Interviewer: The target is a Fe2OG dioxygenase domain-containing protein from Mesangiospermae.

Target sequence: MVVTSFSESPMATQADCDRLGELKAFDETKAGVKGLVDAGVSQVPRIFIQPPDDFTTGDTKFSFPVIDLQDMNTDPARRKEIVDMVRDASETWGFFNVVNHGISVTVLEEMKDGVRRFYEQDTEVKKQYYSRDLERKVVYNSNFDLYKAPAANWRDTFYFLMAPQPPDPQELPPAFRDILIEYKDEVMKLGFKLLELISEALGLKANHLKDMDCAEGLAMLCHYYPACPQPELTMGTTKHADNDFLTVLLQDEIGGLQVLHQDQWVDVPPMPGALVINIGDLLQLITNDRFKSVEHRVLASHKGPRVSVACFFSTALLPSLKLYGPIKELLSEENPPKYREITVRDFVAYFNAKGLDGTSALEHFKL

Starting minibinder: SVEEAKYYLSFLEFAAQQYQGEYGLDGYPEAQDLLEQIFDLPEESVEEESEEVLEEAIEKVKELIKELKEEIEEILDENQ

Computed backbone of the complex, before any changes:
Amino acid sequence: MVVTSFSESPMATQADCDRLGELKAFDETKAGVKGLVDAGVSQVPRIFIQPPDDFTTGDTKFSFPVIDLQDMNTDPARRKEIVDMVRDASETWGFFNVVNHGISVTVLEEMKDGVRRFYEQDTEVKKQYYSRDLERKVVYNSNFDLYKAPAANWRDTFYFLMAPQPPDPQELPPAFRDILIEYKDEVMKLGFKLLELISEALGLKANHLKDMDCAEGLAMLCHYYPACPQPELTMGTTKHADNDFLTVLLQDEIGGLQVLHQDQWVDVPPMPGALVINIGDLLQLITNDRFKSVEHRVLASHKGPRVSVACFFSTALLPSLKLYGPIKELLSEENPPKYREITVRDFVAYFNAKGLDGTSALEHFKL
Amino acid sequence: SVEEAKYYLSFLEFAAQQYQGEYGLDGYPEAQDLLEQIFDLPEESVEEESEEVLEEAIEKVKELIKELKEEIEEILDENQ
């Protein structure tokens, strides 16, 4: 059972006191979920146990969108086709795979190998990066919201704040420093290409979203999901929508990512060489609900480890008092603004205070 | 430089937001008061665009974050 304290005094029940002690003990190991698995834990500790939910495998009747970016810059007819496909996917699924995106398979594979290489080192090497000191741009821990969330997720995360002012290279872990920098540079280029396509899909000039600073900041999250002894009891990542503009996800072959489509959990199939793209809450807000920020989750699995690299594009990482609201060019008498203007700072603050409670953060900002 | 100072101040403010989210501090009045002070300082200082003013704000925000971390430790210890 999960107990929340959002609106109550910090006075806790006996179960709350036990939970907090167990969370602190887990955190103090500095070894994460991988440390539990390495120690031979055969039963999922209760801090990870999710409330009862429908963990069924997704329906195979849906065809998850795949968009081939080949020739987008050299063939105007092809670019128009790609823009149309991006529009359709963004209005419905909020998610799509891209292939021929310009990042080589070698870079994608080396990035995943680098993540595995880091996590599979001796615990003493990894512990030096374990921290909840959030004044750092480079932070390894298990569950960034460990003390807030009603259940911990079966994953460990290495967080990197990589743009606009990346950490000194020497602050990056040697195990995958070079590939981390190379992938960051490649994914930034792709992010700008995607914002061009999304701007055009909205009927705007190609540079519109870039000029709104929608990709000024970049956070890279390298996730490691150990094989789970009781995957039916927990989640790799609890269901949520992203609080950014645009996410670029590199996943491996294990699977387990699901998106909520037409009220069903649908598997996002692993596809070699592909990257998963999804719309965040901020982009749904500025498009006046035209492009959908869709809930997604990652199932725990007996198979593993699963690795992924999620790249979050936003301006929440900069001092910005810039107001974001529905883009004026998209509004009309038939499509009036549905949201008030907000700063990204205020949106992220509300999102963080709310937590993952099964409701949309966007609802708070509706007119 | 002004740009570096603005960025660093914004980064510290972002870190404070993450502490709020990580520990669920909305139910703890003393922590919320510290967060409010942290969030108000950058807003005023950024508009001045003076490196000296921004550096002073940075030092004050660092001090407030240190106090916030001490408050978090007290919260965690009291609930054991």
């Amino acid at each position: 059972m999960v107990v929340t304290s959002f609106s109550e005094s910090p006075m806790a029940t006996q179960a709350d006191c036990d939970r907090l002690g167990e969370l602190k003990a887990f955190d103090e190991t500095k070894a994460g979920v991988k440390g539990l698995v390495d120690a031979g834990v055969s039963q999922v500790p209760r801090i990870f146990i999710q409330p009862p939910d429908d963990f069924t495998t997704g329906d195979t009747k849906f065809s998850f969108p795949v968009i081939d970016l080949q020739d987008m810059n050299t063939d105007p007819a092809r670019r128009k086709e790609i823009v149309d496909m991006v529009r359709d996917a963004s209005e419905t699924w909020g998610f799509f795979n891209v292939v021929n995106h310009g990042i080589s398979v070698t870079v994608l594979e080396e990035m995943k190998d680098g993540v595995r290489r880091f996590y599979e080192q001796d615990t003493e090497v990894k512990k030096q990066y374990y921290s909840r000191d959030l004044e750092r741009k480079v932070v390894y821990n298990s569950n960034f919201d460990l003390y807030k969330a009603p259940a911990a997720n079966w994953r460990d995360t290495f967080y990197f704040l990589m743009a606009p002012q990346p950490p000194d290279p020497q602050e990056l872990p040697p195990a995958f420093r070079d590939i981390l920098i190379e992938y960051k540079d490649e994914v930034m280029k792709l992010g700008f290409k995607l914002l061009e396509l999304i701007s055009e899909a909205l009927g705007l000039k190609a540079n519109h979203l870039k000029d709104m600073d929608c990709a000024e900041g970049l956070a890279m999250l390298c996730h490691y999901y150990p094989a789970c002894p009781q995957p039916e009891l927990t989640m790799g990542t609890t269901k949520h929508a992203d609080n950014d503009f645009l996410t670029v996800l590199l996943q491996d072959e294990i699977g387990g990512l699901q998106v909520l489509h037409q009220d069903q959990w649908v598997d996002v199939p692993p596809m070699p060489g592909a990257l998963v793209i999804n719309i965040g809450d901020l982009l749904q807000l500025i498009t006046n609900d035209r492009f959908k920020s869709v809930e997604h989750r990652v199932l725990a699995s007996h198979k593993g480890p699963r690795v992924s690299v999620a790249c979050f594009f936003s301006t929440a990482l900069l001092p910005s008092l810039k107001l974001y609201g529905p883009i004026k060019e998209l509004l009309s008498e038939e499509n009036p603004p549905k949201y008030r203007e907000i700063t990204v700072r205020d949106f992220v603050a509300y999102f963080n205070a709310k937590g993952l409670d099964g409701t949309s953060a966007l609802e708070h900002f509706k007119l | 430089s002004v740009e570096e100072a603005k960025y660093y101040l914004s980064f510290l403010e972002f870190a404070a937001q993450q502490y709020q989210g990580e520990y669920g501090l909305d139910g703890y009045p003393e922590a919320q008061d510290l967060l409010e002070q942290i969030f108000d300082l950058p807003e005023e200082s950024v508009e001045e665009e003076s490196e000296e003013v921004l550096e002073e704000a940075i030092e004050k925000v660092k001090e407030l974050i240190k106090e916030l971390k001490e408050e978090i430790e007290e919260i965690l210890d009291e609930n054991q």

Designer: Every structure and binding outcome here is computed, not measured.

Interviewer: What does Y28H do to the binder?

Designer: Tyr28 sits in a loop with no consistent target contact, and predicted affinity is essentially unchanged. Histidine makes no lasting contact either, although a few contacts shift along the binder's first helix. The parent sequence stays.

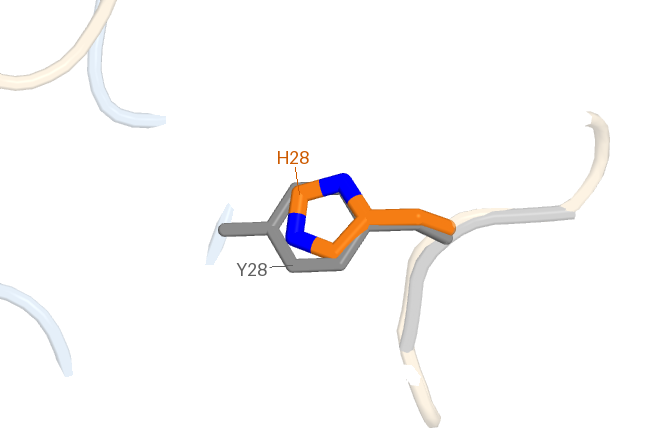
Close-up of Y28H, with no target residue near enough to draw; throughout the close-ups, old side chains are gray, new ones orange and target residues blue. These views use one predicted model apiece and draw its polar contacts as dashes; only those that persist from model to model count as bonds in the text.

Interviewer: And P42V, in the second helix?

Designer: Pro42 has no stable contact with the target. The variant is superior by the score and becomes the parent sequence. Val42 makes no steady contact here either, but binder Ser10 picks up target Leu317, and binder Leu76 meets target Leu20. The benefit is probably indirect: valine restores the backbone NH that proline lacks, which may settle the helix.

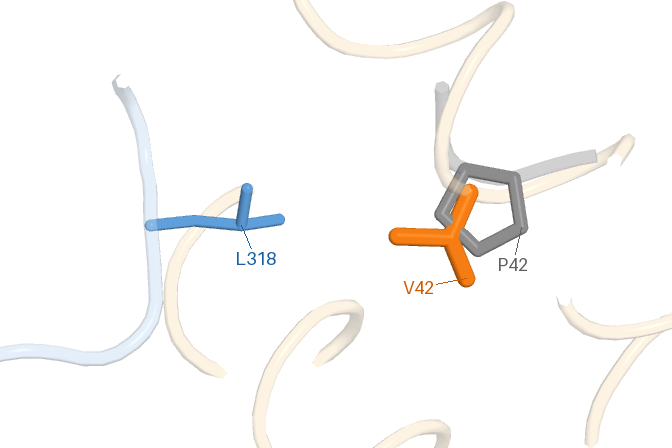
P42V shown with target Leu318.

Interviewer: What about E78V?

Designer: Glu78, in the binder's tail, doesn't reliably touch the target. The modelled interaction holds level, so the mutation is left behind. Valine finds no partner, and losing the contact between binder Leu76 and target Leu20 has no evident cost.

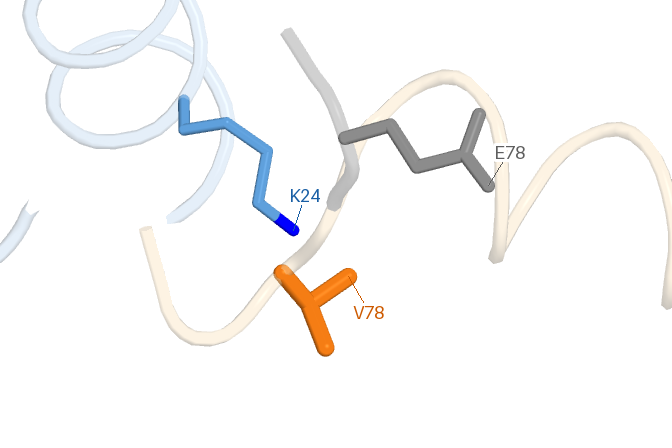
E78V shown with target Lys24.

Interviewer: How does D26L fare?

Designer: Asp26, in the loop after the first helix, only grazes target Ala353. Predicted affinity decreases sharply, and no reliable complex emerges. So slight a contact doesn't explain that. Aspartate often stabilizes turns by hydrogen bonding to nearby backbone, so its role may be structural. It stays.

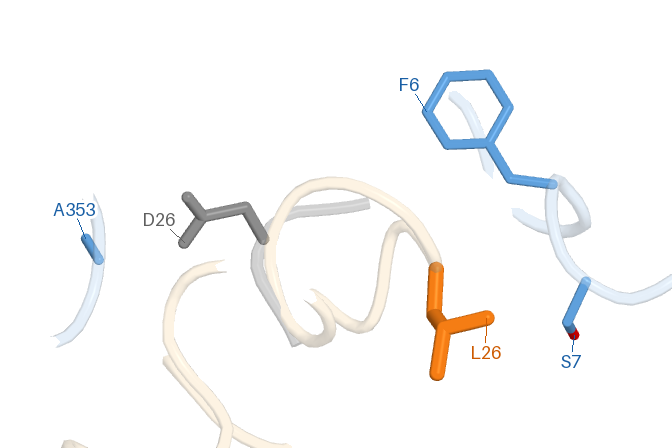
D26L shown with target Phe6, Ser7 and Ala353.

Interviewer: What happens with A15L?

Designer: Ala15, on the first helix, rests against target Leu134 and Glu135. The mutation is predicted to diminish binding greatly and is discarded. The binder has no convincing placement, perhaps because a branched, nonpolar side chain fits poorly against this largely polar target loop.

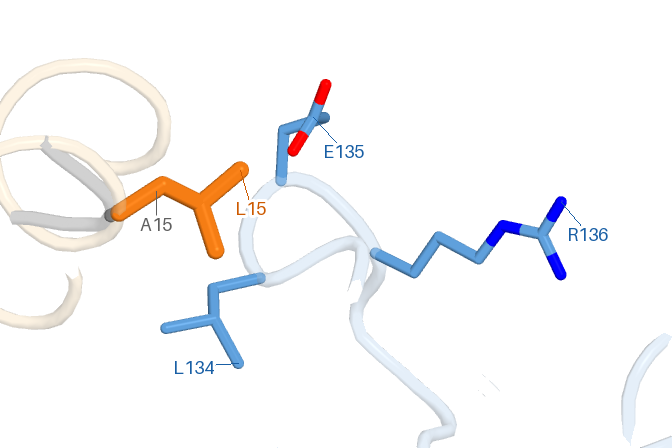
A15L shown with target Leu134, Glu135 and Arg136.

Interviewer: And A15R at the same position?

Designer: It replaces the same alanine beside target Leu134 and Glu135, and scores about even with the parent sequence, which stands. Arg15 hydrogen bonds to the target's Tyr159 and the backbone of Leu134 and Arg136, while some neighboring contacts fade. Size alone therefore can't explain leucine's result. Arginine is flexible and has a polar tip, which probably lets it reach partners that leucine cannot use.

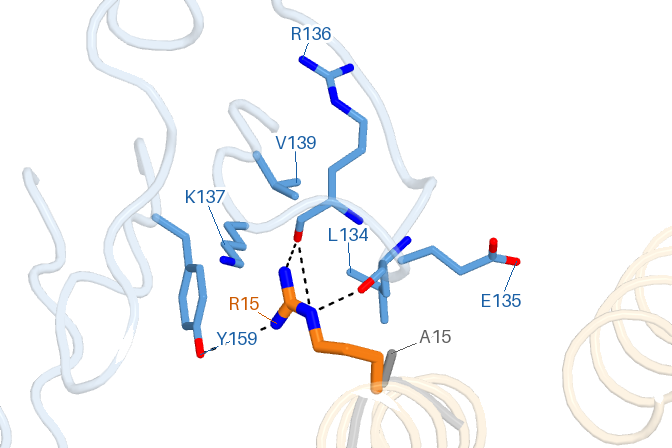
A15R shown with target Leu134, Glu135, Arg136 and Tyr159.

Interviewer: What does E22M change?

Designer: Binder Glu22 forms a salt bridge with target Arg132, leans on Phe144 and shares a backbone hydrogen bond with Lys148. The modelled interaction gets stronger, and the mutation joins the parent sequence. Met22 lies against target Leu134, Phe144 and Asp145. Covering the hydrophobic leucine and phenylalanine is plausibly worth more than a salt bridge that competes with water.

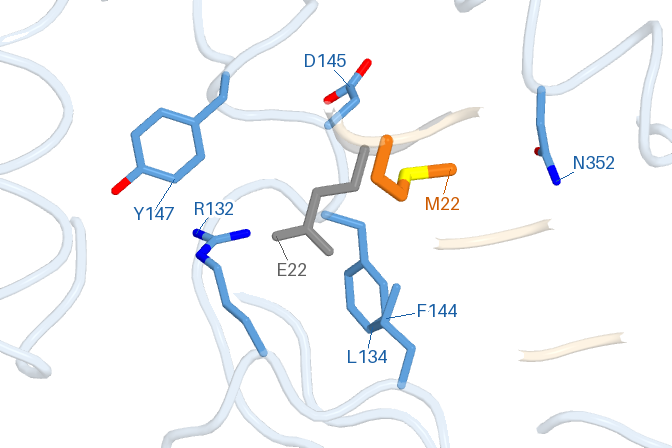
E22M shown with target Arg132, Leu134, Phe144 and Asp145.

Interviewer: How about E13Y?

Designer: Glu13, on the first helix, both contacts target Arg345 and pairs with its charge. Predicted affinity hardly moves, so glutamate remains. Tyrosine gives up the salt bridge but still lies against the arginine, and that packing may compensate.

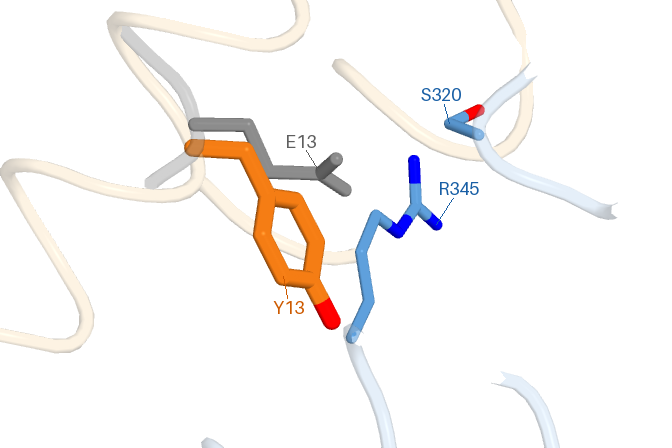
E13Y shown with target Ser320 and Arg345.

Interviewer: Where does Y19E lead?

Designer: Binder Tyr19 packs against target Leu134 and hydrogen bonds to its backbone and to Glu135. This variant is far inferior by the score and is dropped. It yields no trustworthy docking arrangement. Glutamate likely forfeits the ring's packing while bringing negative charge near target Asp133 and Glu135.

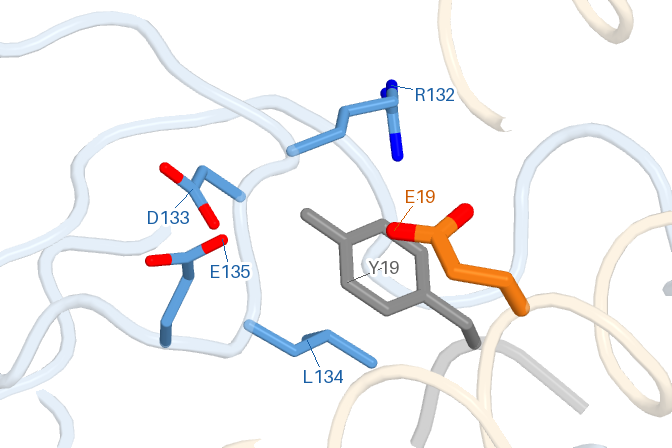
Y19E shown with target Arg132, Asp133, Leu134 and Glu135.

Interviewer: What comes of F39L?

Designer: Phe39, on the second helix, lies against target Arg345. The modelled interaction is about as strong as before, and the parent sequence is kept. Leucine only brushes the arginine, suggesting that the ring's contact is dispensable.

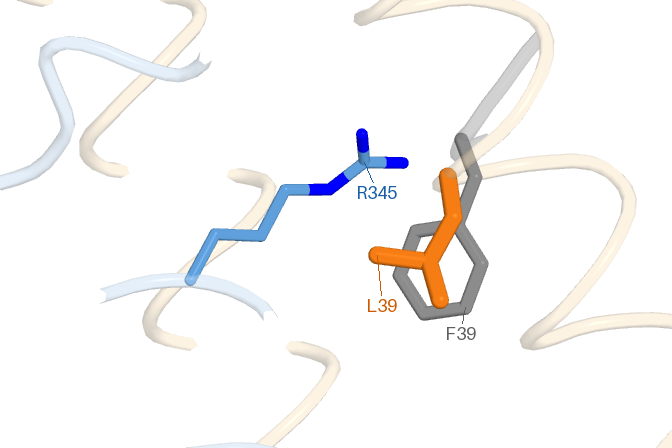
F39L shown with target Arg345.

Interviewer: And Y7L?

Designer: Tyr7, early in the first helix, touches target Gln165 and Leu317. The mutation is predicted to leave binding much the same and isn't adopted. Leu7 settles against target Pro164 and Gln165, apparently trading one nonpolar contact for a comparable one.

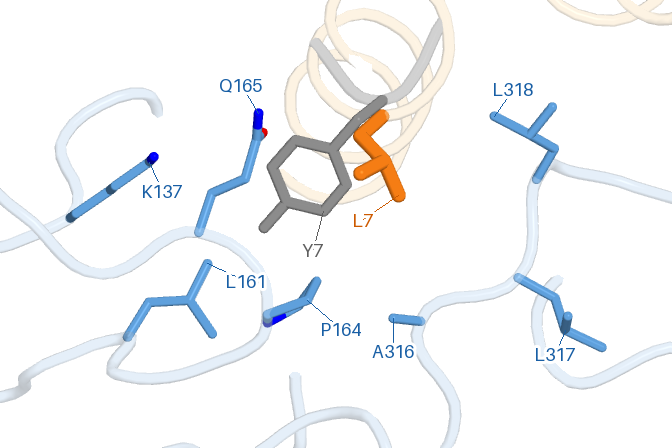
Y7L shown with target Pro164, Gln165 and Leu317.

Interviewer: What is the effect of K69P?

Designer: Lys69, within the third helix, forms salt bridges with target Asp133 and Glu135. The modelled interaction gets much weaker, so lysine stays. The variant has no credible bound position. Proline removes the positive charge and probably disrupts the helix too, and this variant can't separate those effects.

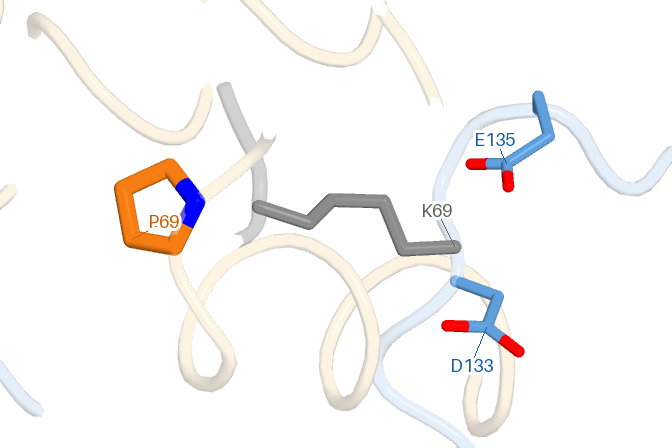
K69P shown with target Asp133 and Glu135.

Interviewer: Does N79G make a difference?

Designer: Asn79, in the tail, just skims target Cys17 and Leu20. The variant ties with the parent sequence and isn't retained. Glycine skims the same residues, so the side chain seems to contribute little.

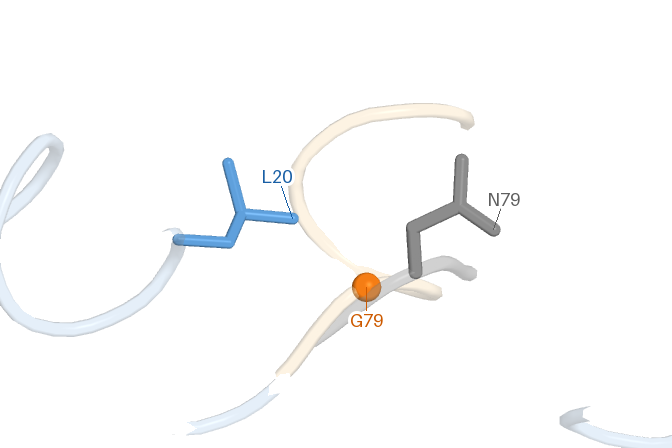
N79G shown with target Leu20.

Interviewer: What about its neighbor, with Q80E?

Designer: Gln80, at the binder's end, touches and hydrogen bonds to target Lys24. Predicted affinity stays about level, and glutamine remains. Glu80 turns the hydrogen bond into a salt bridge, which may add little on a tail that is likely mobile and exposed.

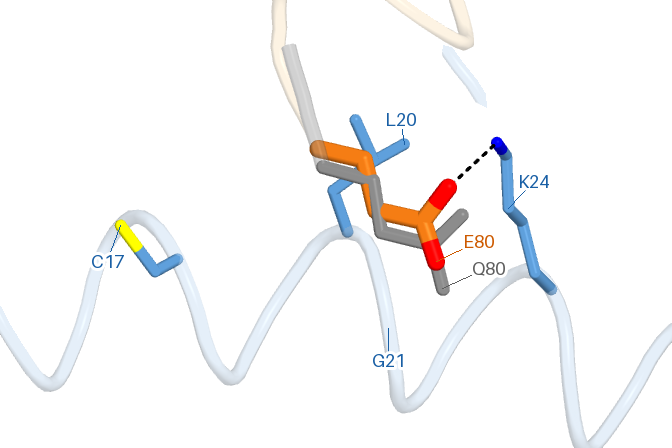
Q80E shown with target Cys17, Leu20, Gly21 and Lys24.

Interviewer: How does Q17I turn out?

Designer: Binder Gln17 hydrogen bonds to the backbone of target Arg345 and rests on Ala349. The mutation is predicted to boost binding and enters the parent sequence. Ile17 fits along the target helix against Arg345, Val348, Ala349 and Asn352. Broader packing on this partly nonpolar face probably outweighs the lost hydrogen bond. Elsewhere, binder Lys6 gains target Pro319, while binder Lys69 releases target Asp133.

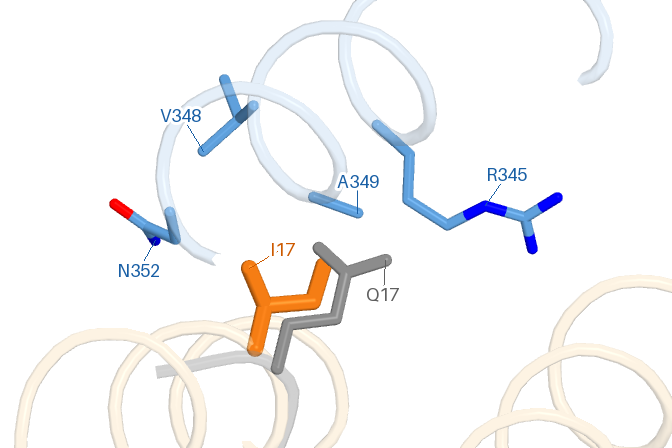
Q17I shown with target Arg345, Val348, Ala349 and Asn352.

Interviewer: And Q20F?

Designer: Binder Gln20 hydrogen bonds to the backbone of target Ala349 and contacts Ala353. The score shows no real change, so the mutation isn't taken up. Phe20 leaves those partners and merely grazes target Lys148. Added hydrophobicity seems to offer little without a surface to cover.

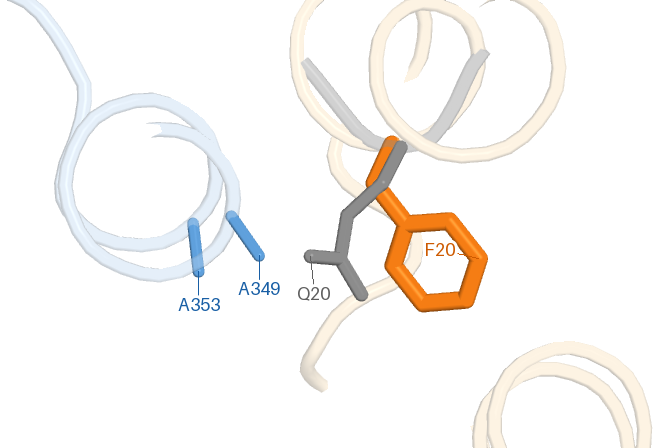
Q20F shown with target Ala349 and Ala353.

Interviewer: Which design is best overall?

Designer: The one carrying P42V/E22M/Q17I. It is far superior to the start by the score, and its interface is predicted with confidence.

Final sequence: SVEEAKYYLSFLEFAAIQYQGMYGLDGYPEAQDLLEQIFDLVEESVEEESEEVLEEAIEKVKELIKELKEEIEEILDENQ

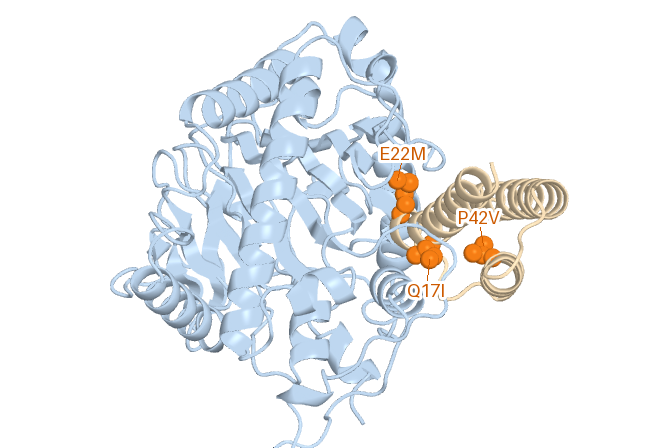
The whole final complex, with the target pale blue, the binder pale orange and side chains that differ from the start as orange spheres.

Interviewer: So what does this target want from a binder?

Designer: The predictions favor an interface carried by the first helix, with nonpolar side chains where the target offers matching surface: isoleucine at 17 against target Val348 and Ala349, and methionine at 22 against Leu134 and Phe144. Binder Phe11 and Phe14 also pack there, though neither is varied.

Facing the target loop around Leu134 and Glu135, they favor tyrosine at 19, alanine or arginine at 15, and lysine at 69. Valine is preferred to proline at 42, and aspartate is worth keeping at 26. Binder positions 7, 13, 20, 28, 39 and 78 to 80 tolerate the substitutions tried, without gain.

The predictions argue against leucine at 15 or 26, glutamate at 19 beside the acidic loop, and proline at 69 inside the third helix.